Biochemist: The target is COG4639, a predicted kinase, and the binder is a 91-residue minibinder.
Target sequence: MNKLYVLVGIPGSGKSTWVANQRWDWSKTAVVSTDGLVEDYAKSVGKTYSEVFDEYMPTAVKLMAEQVQEARDAGKDIVWDQTSTTVASRAKKFKMLPDYQAIAVVFKTPDDEELRRRLRSRPGKVIPQRVIYQMKEHWQTPTLEEGFAEIWNT
Starting binder sequence: MTLLEKIEKLLDKVLDALDTIIEVIQRDLKKKDGKSLERFAKKLKKEVKDLVKEVKKNGASEEGQNKFNDLVTSYQILMSELYQAIADAEQ

Backbone model:
């Protein structure tokens, strides 16, 4: 049975770094990410992520859904690199991939001290306080009752 | 573009996002999710309006530029959530 890794975490919580540090068999694994698609498009037209965001993000969401279907048709494991912080958003992924064994990979929101530490190490990358509050308000911790076979806390 | 012009353009984008959020709510999306997005967008709108006032009063500054960059990040997070909600509603 193919595996679906549903990443669960706010932007900046370490999802992409975690994905990069795993020993994936890339011939049998697909990573899907709207941010990755927007970054690739920006590079192809010689612009920054921010410059193309508005024109391309709607397309990127649709392309990511197509990439998921292509990976399923090819019998690949899927790493779903989005925030996926609500039960509803995760349920839609199960509906698209009903033949997959789902694993939640949970990335905790840094506390205020850890966030301040990360800001000092990466000047110009600030997660505004209101974004943290919004994500905490929406946050629904994954449960096995949703349909996950496993929950990994990173 | 000047910093003020960039901030005013961001305000227009946030206003457009609010209109789109209202449309998504009308598609019988879970009202809790739609109201949460609307609250986020309204808070972002207020902060962008406040920055317009600050820059009009005191001119462009490094602090103003940094605040603008933070608000662009917030806008992009809002829009990523909104586009995902639209895609979810269409399934």
């Amino acid at each position: 049975m193919n595996k679906l890794y549903v990443l669960v975490g706010i932007p900046g919580s370490g999802k992409s770094t975690w994905v990069a540090n795993q020993r994936w068999d890339w011939s049998k694994t697909a990573v899907v990410s709207t941010d990755g698609l927007v970054e690739d498009y920006a590079k192809s037209v010689g612009k920054t992520y921010s410059e193309v965001f508005d024109e391309y993000m709607p397309t990127a969401v649709k392309l990511m859904a197509e990439q998921v279907q292509e990976a399923r048709d090819a019998g690949k494991d899927i790493v779903w690199d989005q925030t996926s912080t609500t039960v509803a958003s995760r349920a839609k992924k199960f509906k698209m991939l009903p033949d997959y064994q789902a694993i939640a990979v949970v990335f905790k929101t840094p506390d205020d001290e850890e966030l301040r530490r990360r800001l000092r190490s990466r000047p110009g990358k600030v997660i505004p306080q209101r974004v943290i509050y919004q994500m905490k308000e929406h946050w629904q911790t994954p449960t096995l009752e949703e349909g996950f076979a496993e929950i990994w806390n990173t | 573009m000047t910093l003020l012009e960039k901030i005013e353009k961001l305000l227009d984008k946030v206003l457009d996002a609010l209109d789109t959020i209202i449309e998504v709510i009308q598609r019988d999306l879970k009202k809790k999710d739609g109201k949460s997005l609307e609250r986020f967008a309204k808070k972002l709108k207020k902060e962008v309006k406040d920055l317009v006032k600050e820059v009009k009063k005191n001119g462009a500054s490094e602090e103003g530029q940094n605040k603008f960059n933070d608000l662009v990040t917030s806008y992009q997070i809002l829009m990523s959530e909104l586009y995902q909600a639209i895609a979810d509603a269409e399934q």
Every structure and outcome here is computed rather than measured, so each effect on binding is a prediction. In trial 1, the mutations are p.Lys13Arg + p.Ser36Leu. In the starting design, the first baseline, Lys13 in helix 1 forms a salt bridge with target Asp54, and Ser36 in helix 2 just grazes target His138. Would you be able to tell me whether this pair damages the interface between this binder and the target?

Structural biologist: Yes, binding likely suffers, so the baseline stays as it is. The model doesn't settle on a reliable placement for the changed binder, so the new contacts can't be read. Arginine keeps the positive charge at 13, while leucine puts a greasy side chain near polar His138. That may be the weaker choice, but the two mutations aren't tested apart.

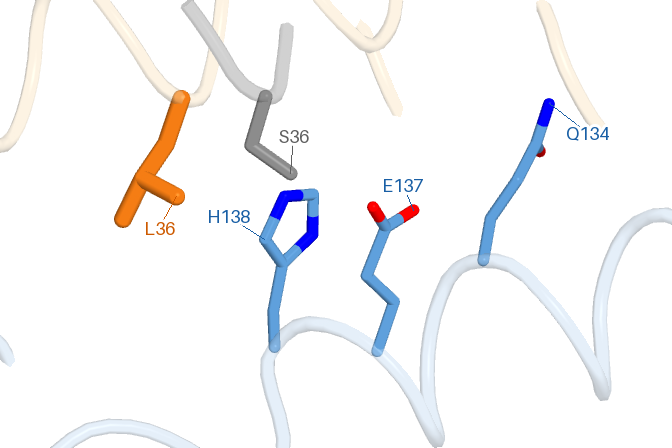
Close-up of p.Ser36Leu, with the old side chain in gray, the new one in orange and target residues Gln134, Glu137 and His138 in blue. Here and below, any dashes link polar atoms that lie close in one sampled model; the description keeps to bonds found in a majority of the models.

Biochemist: Trial 2 is p.Gln76Met. Gln76, in the binder's helix 3, lies against target Tyr49 and Phe53 and hydrogen-bonds to target Ser50. Would p.Gln76Met be considered an affinity-maturing change?

Structural biologist: No, it is predicted to erode affinity, and by a large margin. The baseline is unchanged. Again the binder has no dependable modelled position, so I can't say what Met76 touches. A likely reason is that methionine can fill space beside the two aromatic residues but can't replace glutamine's hydrogen bond to Ser50.

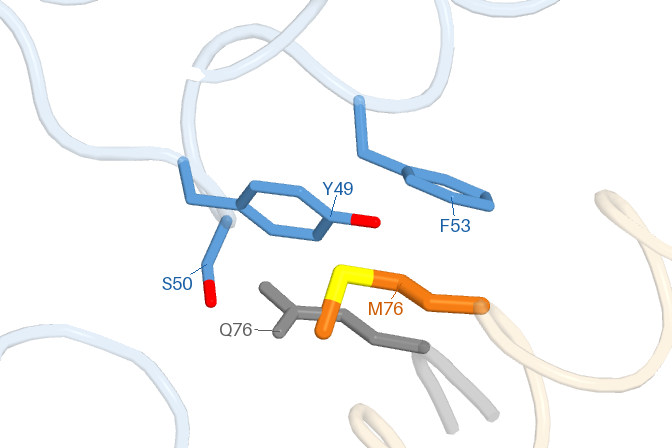
Close-up of p.Gln76Met with target residues Tyr49, Ser50 and Phe53.

Biochemist: Trial 3 combines p.Glu47Gln + p.Tyr83Phe + p.Asp88Lys. Glu47, in helix 2, lies along target Arg130 and forms a salt bridge with it. In helix 3, Tyr83 rests on target Met57 and Pro58, and Asp88 sits against target Lys92. In the computational model, does this set tighten or loosen the complex with the target?

Structural biologist: It is predicted to loosen the complex badly, and the baseline stays. No trustworthy arrangement emerges for the triple mutant. One plausible contributor is Lys88, which would bring a positive charge towards Lys92, where the baseline has a negative one. The other two mutations could matter as well, and this trial can't divide the blame.

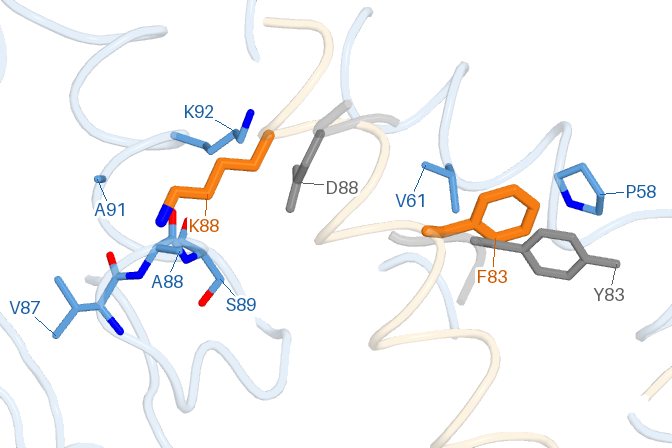
Close-up of p.Tyr83Phe and p.Asp88Lys, with the variant laid onto the earlier design's pose, near target residues Pro58, Val61, Val87, Ala88, Ser89, Ala91 and Lys92.

Biochemist: Trial 4 is p.Leu15Tyr. Leu15 is in helix 1 and has no lasting contact with the target. What's the binding outcome of p.Leu15Tyr?

Structural biologist: A predicted improvement, so Tyr15 joins the baseline. Yet Tyr15 doesn't hold on to any target residue in the model either, so the contacts don't explain the gain.

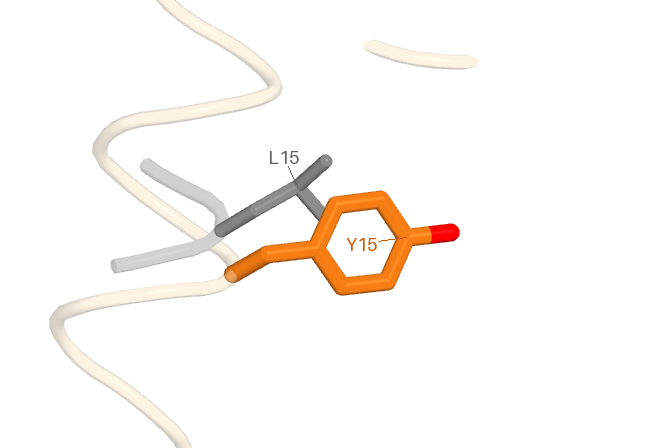
Close-up of p.Leu15Tyr, where no target residue is close enough to be drawn.

Biochemist: Trial 5 is p.Glu47Gly, made on the Tyr15 baseline. Glu47 still lies along target Arg130, with its salt bridge in place. Would you be able to tell me whether p.Glu47Gly damages the interface?

Structural biologist: No, binding likely holds at about the same level, and the baseline keeps Glu47. Gly47 has no side chain to reach Arg130, so both the packing and the salt bridge disappear. The inference is that this charge pair adds little to predicted binding in this arrangement.

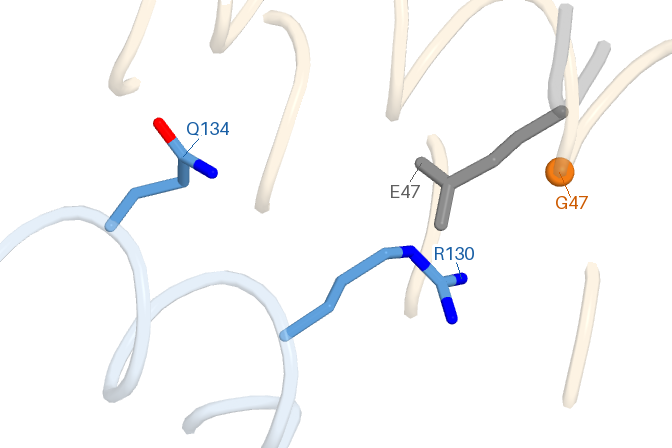
Close-up of p.Glu47Gly with target residues Arg130 and Gln134.

Biochemist: Trial 6 is p.Gln26Lys. Gln26 is in helix 1 and makes no lasting contact with the target. Would p.Gln26Lys be considered an affinity-maturing change?

Structural biologist: Yes, it is predicted to mature affinity, and Lys26 joins Tyr15 in the baseline. Lys26 shows no persistent target contact here, so the model offers no contact-based reason for the gain.

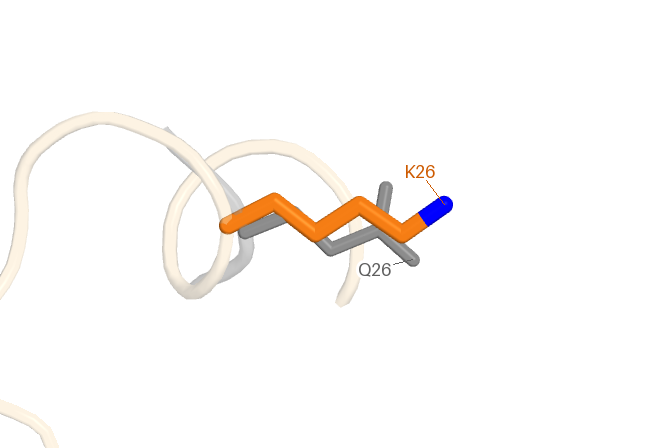
Close-up of p.Gln26Lys, where no target residue is close enough to be drawn.

Biochemist: Trial 7 changes three helix 3 residues: p.Gln76Leu + p.Ile77Leu + p.Met79Ala. Gln76 touches target Tyr49 and Phe53 and hydrogen-bonds to Ser50. Ile77 lies against target Val131, and Met79 against target Phe53. Does this set tighten or loosen the modelled complex?

Structural biologist: It is expected to loosen the complex severely, so the baseline stands. The model can't place this variant reliably. Leu76 can't make glutamine's hydrogen bond, and Ala79 offers Phe53 a much smaller surface. Either could contribute, but the trial doesn't separate them from p.Ile77Leu.

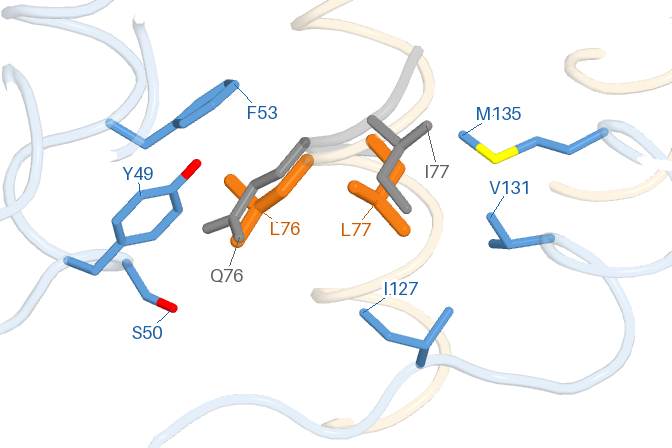
Close-up of p.Gln76Leu and p.Ile77Leu with target residues Tyr49, Ser50, Phe53, Ile127, Val131 and Met135.

Biochemist: Trial 8 is p.Tyr83Ile alone. Tyr83 rests on target Met57 and Pro58. What's the binding outcome of p.Tyr83Ile?

Structural biologist: A large predicted reduction, and Tyr83 stays in the baseline. The variant's position is too uncertain to list new contacts. Isoleucine is greasy but smaller and has no aromatic ring, so it probably covers Met57 and Pro58 less well.

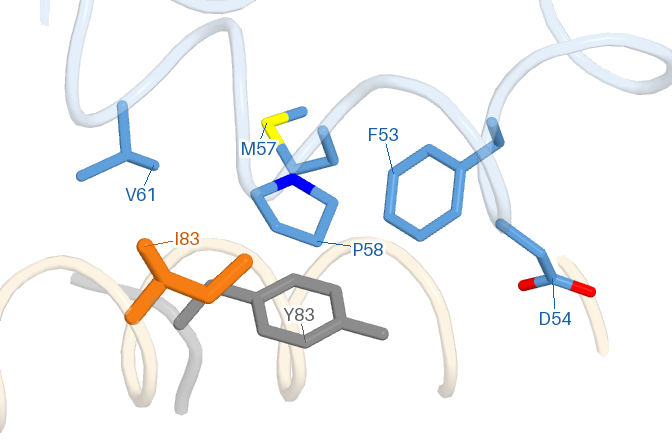
Close-up of p.Tyr83Ile, with the variant laid onto the earlier design's pose, near target residues Phe53, Asp54, Met57, Pro58 and Val61.

Biochemist: Trial 9 is p.Gln76Glu + p.Leu78Val. Gln76 has the same contacts with Tyr49, Ser50 and Phe53 as before, while Leu78, also in helix 3, has no lasting target contact. Would you be able to tell me whether this pair damages the interface?

Structural biologist: No, it likely benefits binding, and both mutations enter the baseline. Glu76 keeps the hydrogen bond to Ser50 and lies against Tyr49, Ser50 and Phe53. Val78 still touches nothing steadily, while the binder's Tyr75 now also sits against target Asp54. Glutamate probably suits this spot because it stays polar and close to glutamine in size, but the gain belongs to the pair.

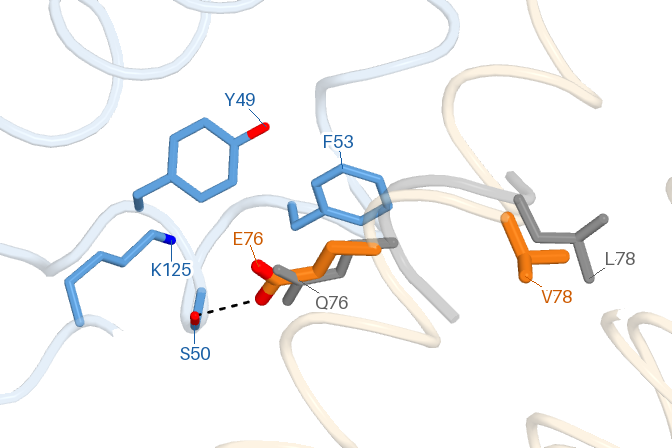
Close-up of p.Gln76Glu and p.Leu78Val with target residues Tyr49, Ser50, Phe53 and Lys125.

Biochemist: Trial 10 is p.Ile22Leu + p.Val72Ile + p.Thr73Val. Ile22, in helix 1, has no steady target contact. In helix 3, Val72 only skims target Ser50, and Thr73 lies against target Pro128. Would this set be considered an affinity-maturing change?

Structural biologist: Yes, it is predicted to mature affinity by a large margin, and all three mutations enter the baseline. The binder shifts on the target. Leu22 now meets Gln134, Met135 and His138, Val73 covers Lys125, Ile127 and Pro128, and Ile72 still only skims Ser50. Tyr15 now reaches Arg130 and Val131, and its backbone hydrogen-bonds to Gln134.

The shift also costs contacts: Lys13 loses its salt bridge with Asp54, Glu47 loses its salt bridge with Arg130, and the binder's Phe40 leaves Gln134. Extra nonpolar contact from Leu22 and Val73 may favor the new arrangement, but no single mutation can take the credit.

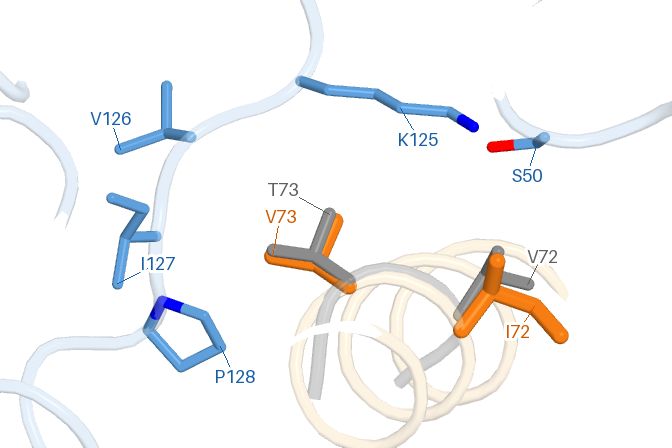
Close-up of p.Thr73Val and p.Val72Ile with target residues Ser50, Lys125, Val126, Ile127 and Pro128.

Biochemist: Trial 11 is p.Val73Tyr. In the shifted baseline, Val73 lies against target Lys125, Ile127 and Pro128. Does p.Val73Tyr tighten or loosen the modelled complex?

Structural biologist: Neither; predicted binding stays about the same, and the baseline keeps Val73. Tyr73 rests on Lys125 and Val126 instead. The larger aromatic side chain seems to exchange one set of contacts for another without a net gain.

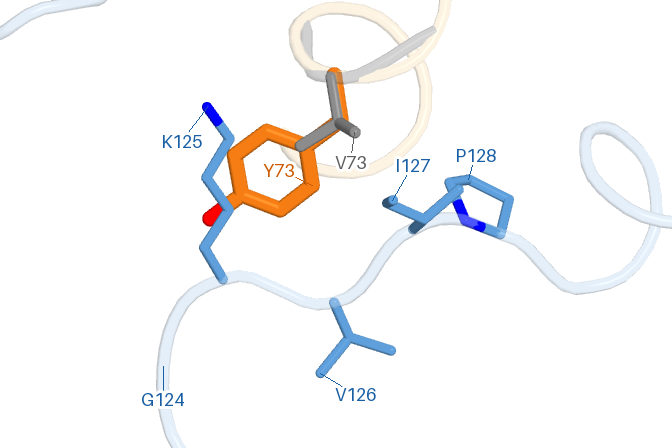
Close-up of p.Val73Tyr with target residues Gly124, Lys125, Val126, Ile127 and Pro128.

Biochemist: Trial 12 is p.Ile77Phe. Ile77, in helix 3, now lies against target Pro11, Ile127 and Val131. What's the binding outcome of p.Ile77Phe?

Structural biologist: No meaningful shift is predicted, so Ile77 stays. Phe77 keeps Pro11 and Val131, leaves Ile127, and adds Thr83 and Met135. This largely nonpolar patch probably accepts either a branched or an aromatic greasy side chain.

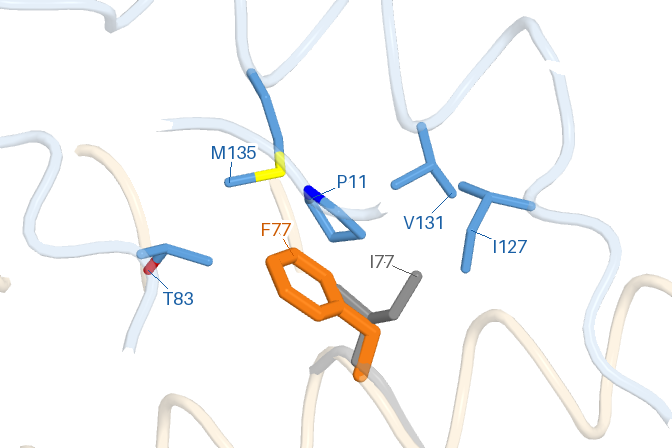
Close-up of p.Ile77Phe with target residues Pro11, Thr83, Ile127, Val131 and Met135.

Biochemist: Trial 13 is p.Leu18Asn + p.Asp28Leu + p.Ser80Met. Leu18, in helix 1, lies against target Val131 and Gln134. Asp28, in a loop, forms a salt bridge with target Lys92. Ser80, in helix 3, lightly brushes target Asp35, Tyr49, Phe53 and Met57. Would you be able to tell me whether this set damages the interface?

Structural biologist: Yes, binding likely suffers heavily, and the baseline is kept. Asn18 and Leu28 hold no lasting target contacts, while Met80 rests on Met57. The binder moves again: Tyr15 loses its contacts with Arg130, Val131 and Gln134, while Lys13 regains Asp54, Phe40 regains Gln134, and Glu47 lies against Arg130. Losing a greasy contact at 18 and a charge pair at 28 probably hurts, though their shares can't be separated from that of Met80.

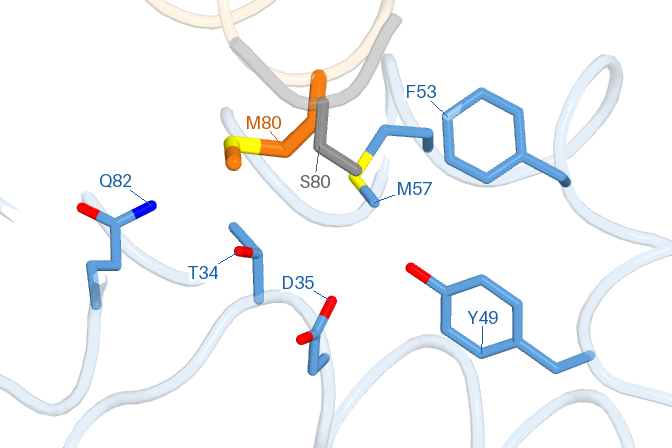
Close-up of p.Ser80Met with target residues Thr34, Asp35, Tyr49, Phe53, Met57 and Gln82.

Biochemist: Trial 14 is p.Lys26Leu + p.Asp70Glu. In the current baseline, Lys26 does touch the target: it lies against Thr86, His138 and Gln140 and hydrogen-bonds to His138. Asp70, in helix 3, sits against target Pro128. Would this pair be considered an affinity-maturing change?

Structural biologist: No, it is predicted to erode affinity by a large margin, so the baseline stays. Leu26 keeps none of the lysine's contacts, whereas Glu70 still meets Pro128. The binder shifts, and Tyr15 loses its target contacts. Lys13 pairs with Asp54 again, Phe40 returns to Gln134, and Ser36 hydrogen-bonds to His138. Leucine can't supply lysine's polar contact, which may be part of the cause, but the pair isn't split.

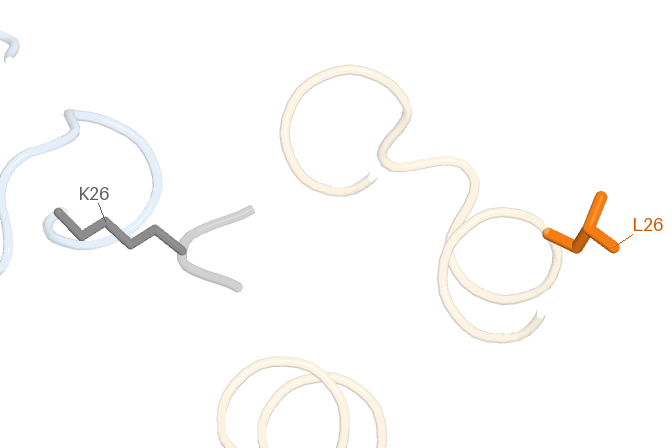
Close-up of p.Lys26Leu, with the old binder laid onto the new pose and no target residue close enough to be drawn.

Biochemist: Trial 15 is p.Glu23Leu + p.Arg27Met + p.Gln91Tyr. Glu23, in helix 1, hydrogen-bonds to target His138. Arg27, in a loop, comes only marginally near target Ala88. Gln91, in the loop at the binder's end, lies against target Lys92, Lys95 and Met96. Does this set tighten or loosen the modelled complex?

Structural biologist: Neither; the set is predicted to bind about as well as the baseline, which is retained. Leu23 lies against His138 without the hydrogen bond, and Met27 remains marginal. Tyr91 rests on Met96, and its backbone hydrogen-bonds to Lys95. The region seems to tolerate this trade of polar for nonpolar contact, although opposing effects could be hidden within the set.

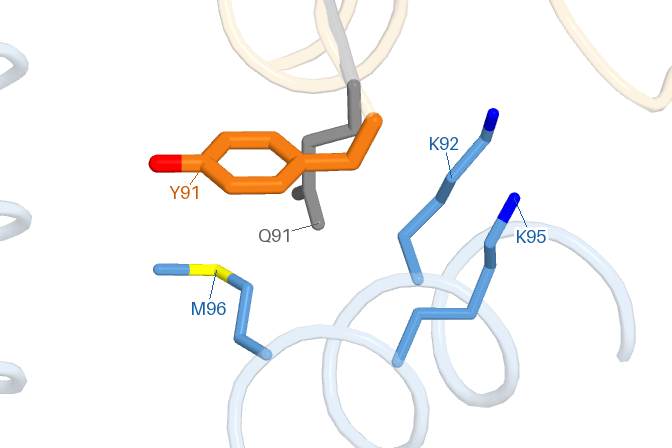
Close-up of p.Gln91Tyr with target residues Lys92, Lys95 and Met96.

Biochemist: Trial 16 is p.Glu76Lys. Glu76 lies against target Tyr49, Ser50 and Phe53 and hydrogen-bonds to Ser50. What's the binding outcome of p.Glu76Lys?

Structural biologist: A large predicted reduction, and Glu76 stays. The model gives no dependable placement for the lysine variant. Lysine is polar too, so polarity alone isn't enough here. Its positive charge and greater length are the obvious differences, but the contacts don't show which one matters.

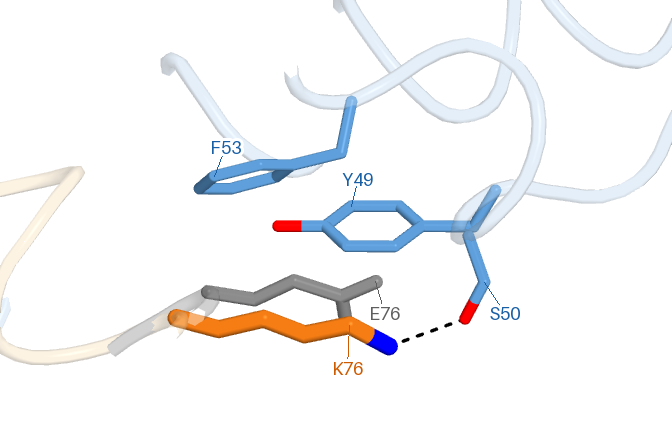
Close-up of p.Glu76Lys with target residues Tyr49, Ser50 and Phe53.

Biochemist: Which design is the overall best, then, and what does it carry?

Structural biologist: It is the baseline set in trial 10, predicted to bind far better than the start. It carries p.Leu15Tyr + p.Ile22Leu + p.Gln26Lys + p.Val72Ile + p.Thr73Val + p.Gln76Glu + p.Leu78Val.
Final binder sequence: MTLLEKIEKLLDKVYDALDTILEVIKRDLKKKDGKSLERFAKKLKKEVKDLVKEVKKNGASEEGQNKFNDLIVSYEIVMSELYQAIADAEQ

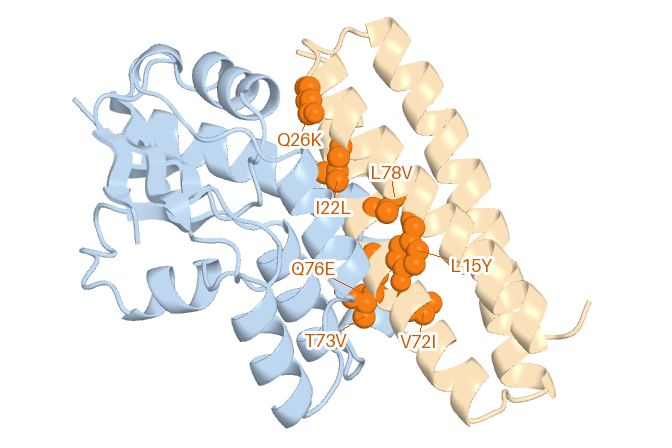
The whole final complex, with the target in pale blue, the binder in pale orange and the side chains that differ from the start shown as orange spheres.

Biochemist: What does this target want from a binder?

Structural biologist: The predictions favor two binder helices, 1 and 3, sharing most of the work. In helix 3, position 76 needs a polar side chain that fits beside Tyr49 and Phe53 and hydrogen-bonds to Ser50. Glutamine and glutamate both do this. Methionine and lysine are each predicted to be very costly, and leucine fails as part of a set.

Keep tyrosine at 83, over Met57 and Pro58. Isoleucine alone is predicted to cost a lot, while phenylalanine is tested only alongside other mutations. Position 77 wants a sizeable nonpolar side chain, with isoleucine and phenylalanine predicted to be equivalent. Position 73 accepts valine or tyrosine near Lys125.

In helix 1, the favored arrangement uses Tyr15 by Arg130 and Val131, greasy Leu18 and Leu22 along Val131, Gln134 and Met135, and Lys26 by His138. Removing Leu18 or Lys26 coincides with large predicted losses, but always with other mutations present.

Near target Lys92, negative side chains make sense: Asp28 forms a salt bridge with it, and Asp88 lies against it. Avoid placing a positive or purely greasy residue there without testing it alone, since Lys88 and Leu28 appear only in sets that fail.

Finally, not every charge pair is worth protecting. Glu47 can become glycine with little predicted change, and the best design gives up the salt bridges of both Lys13 and Glu47 while gaining nonpolar contact along helix 1.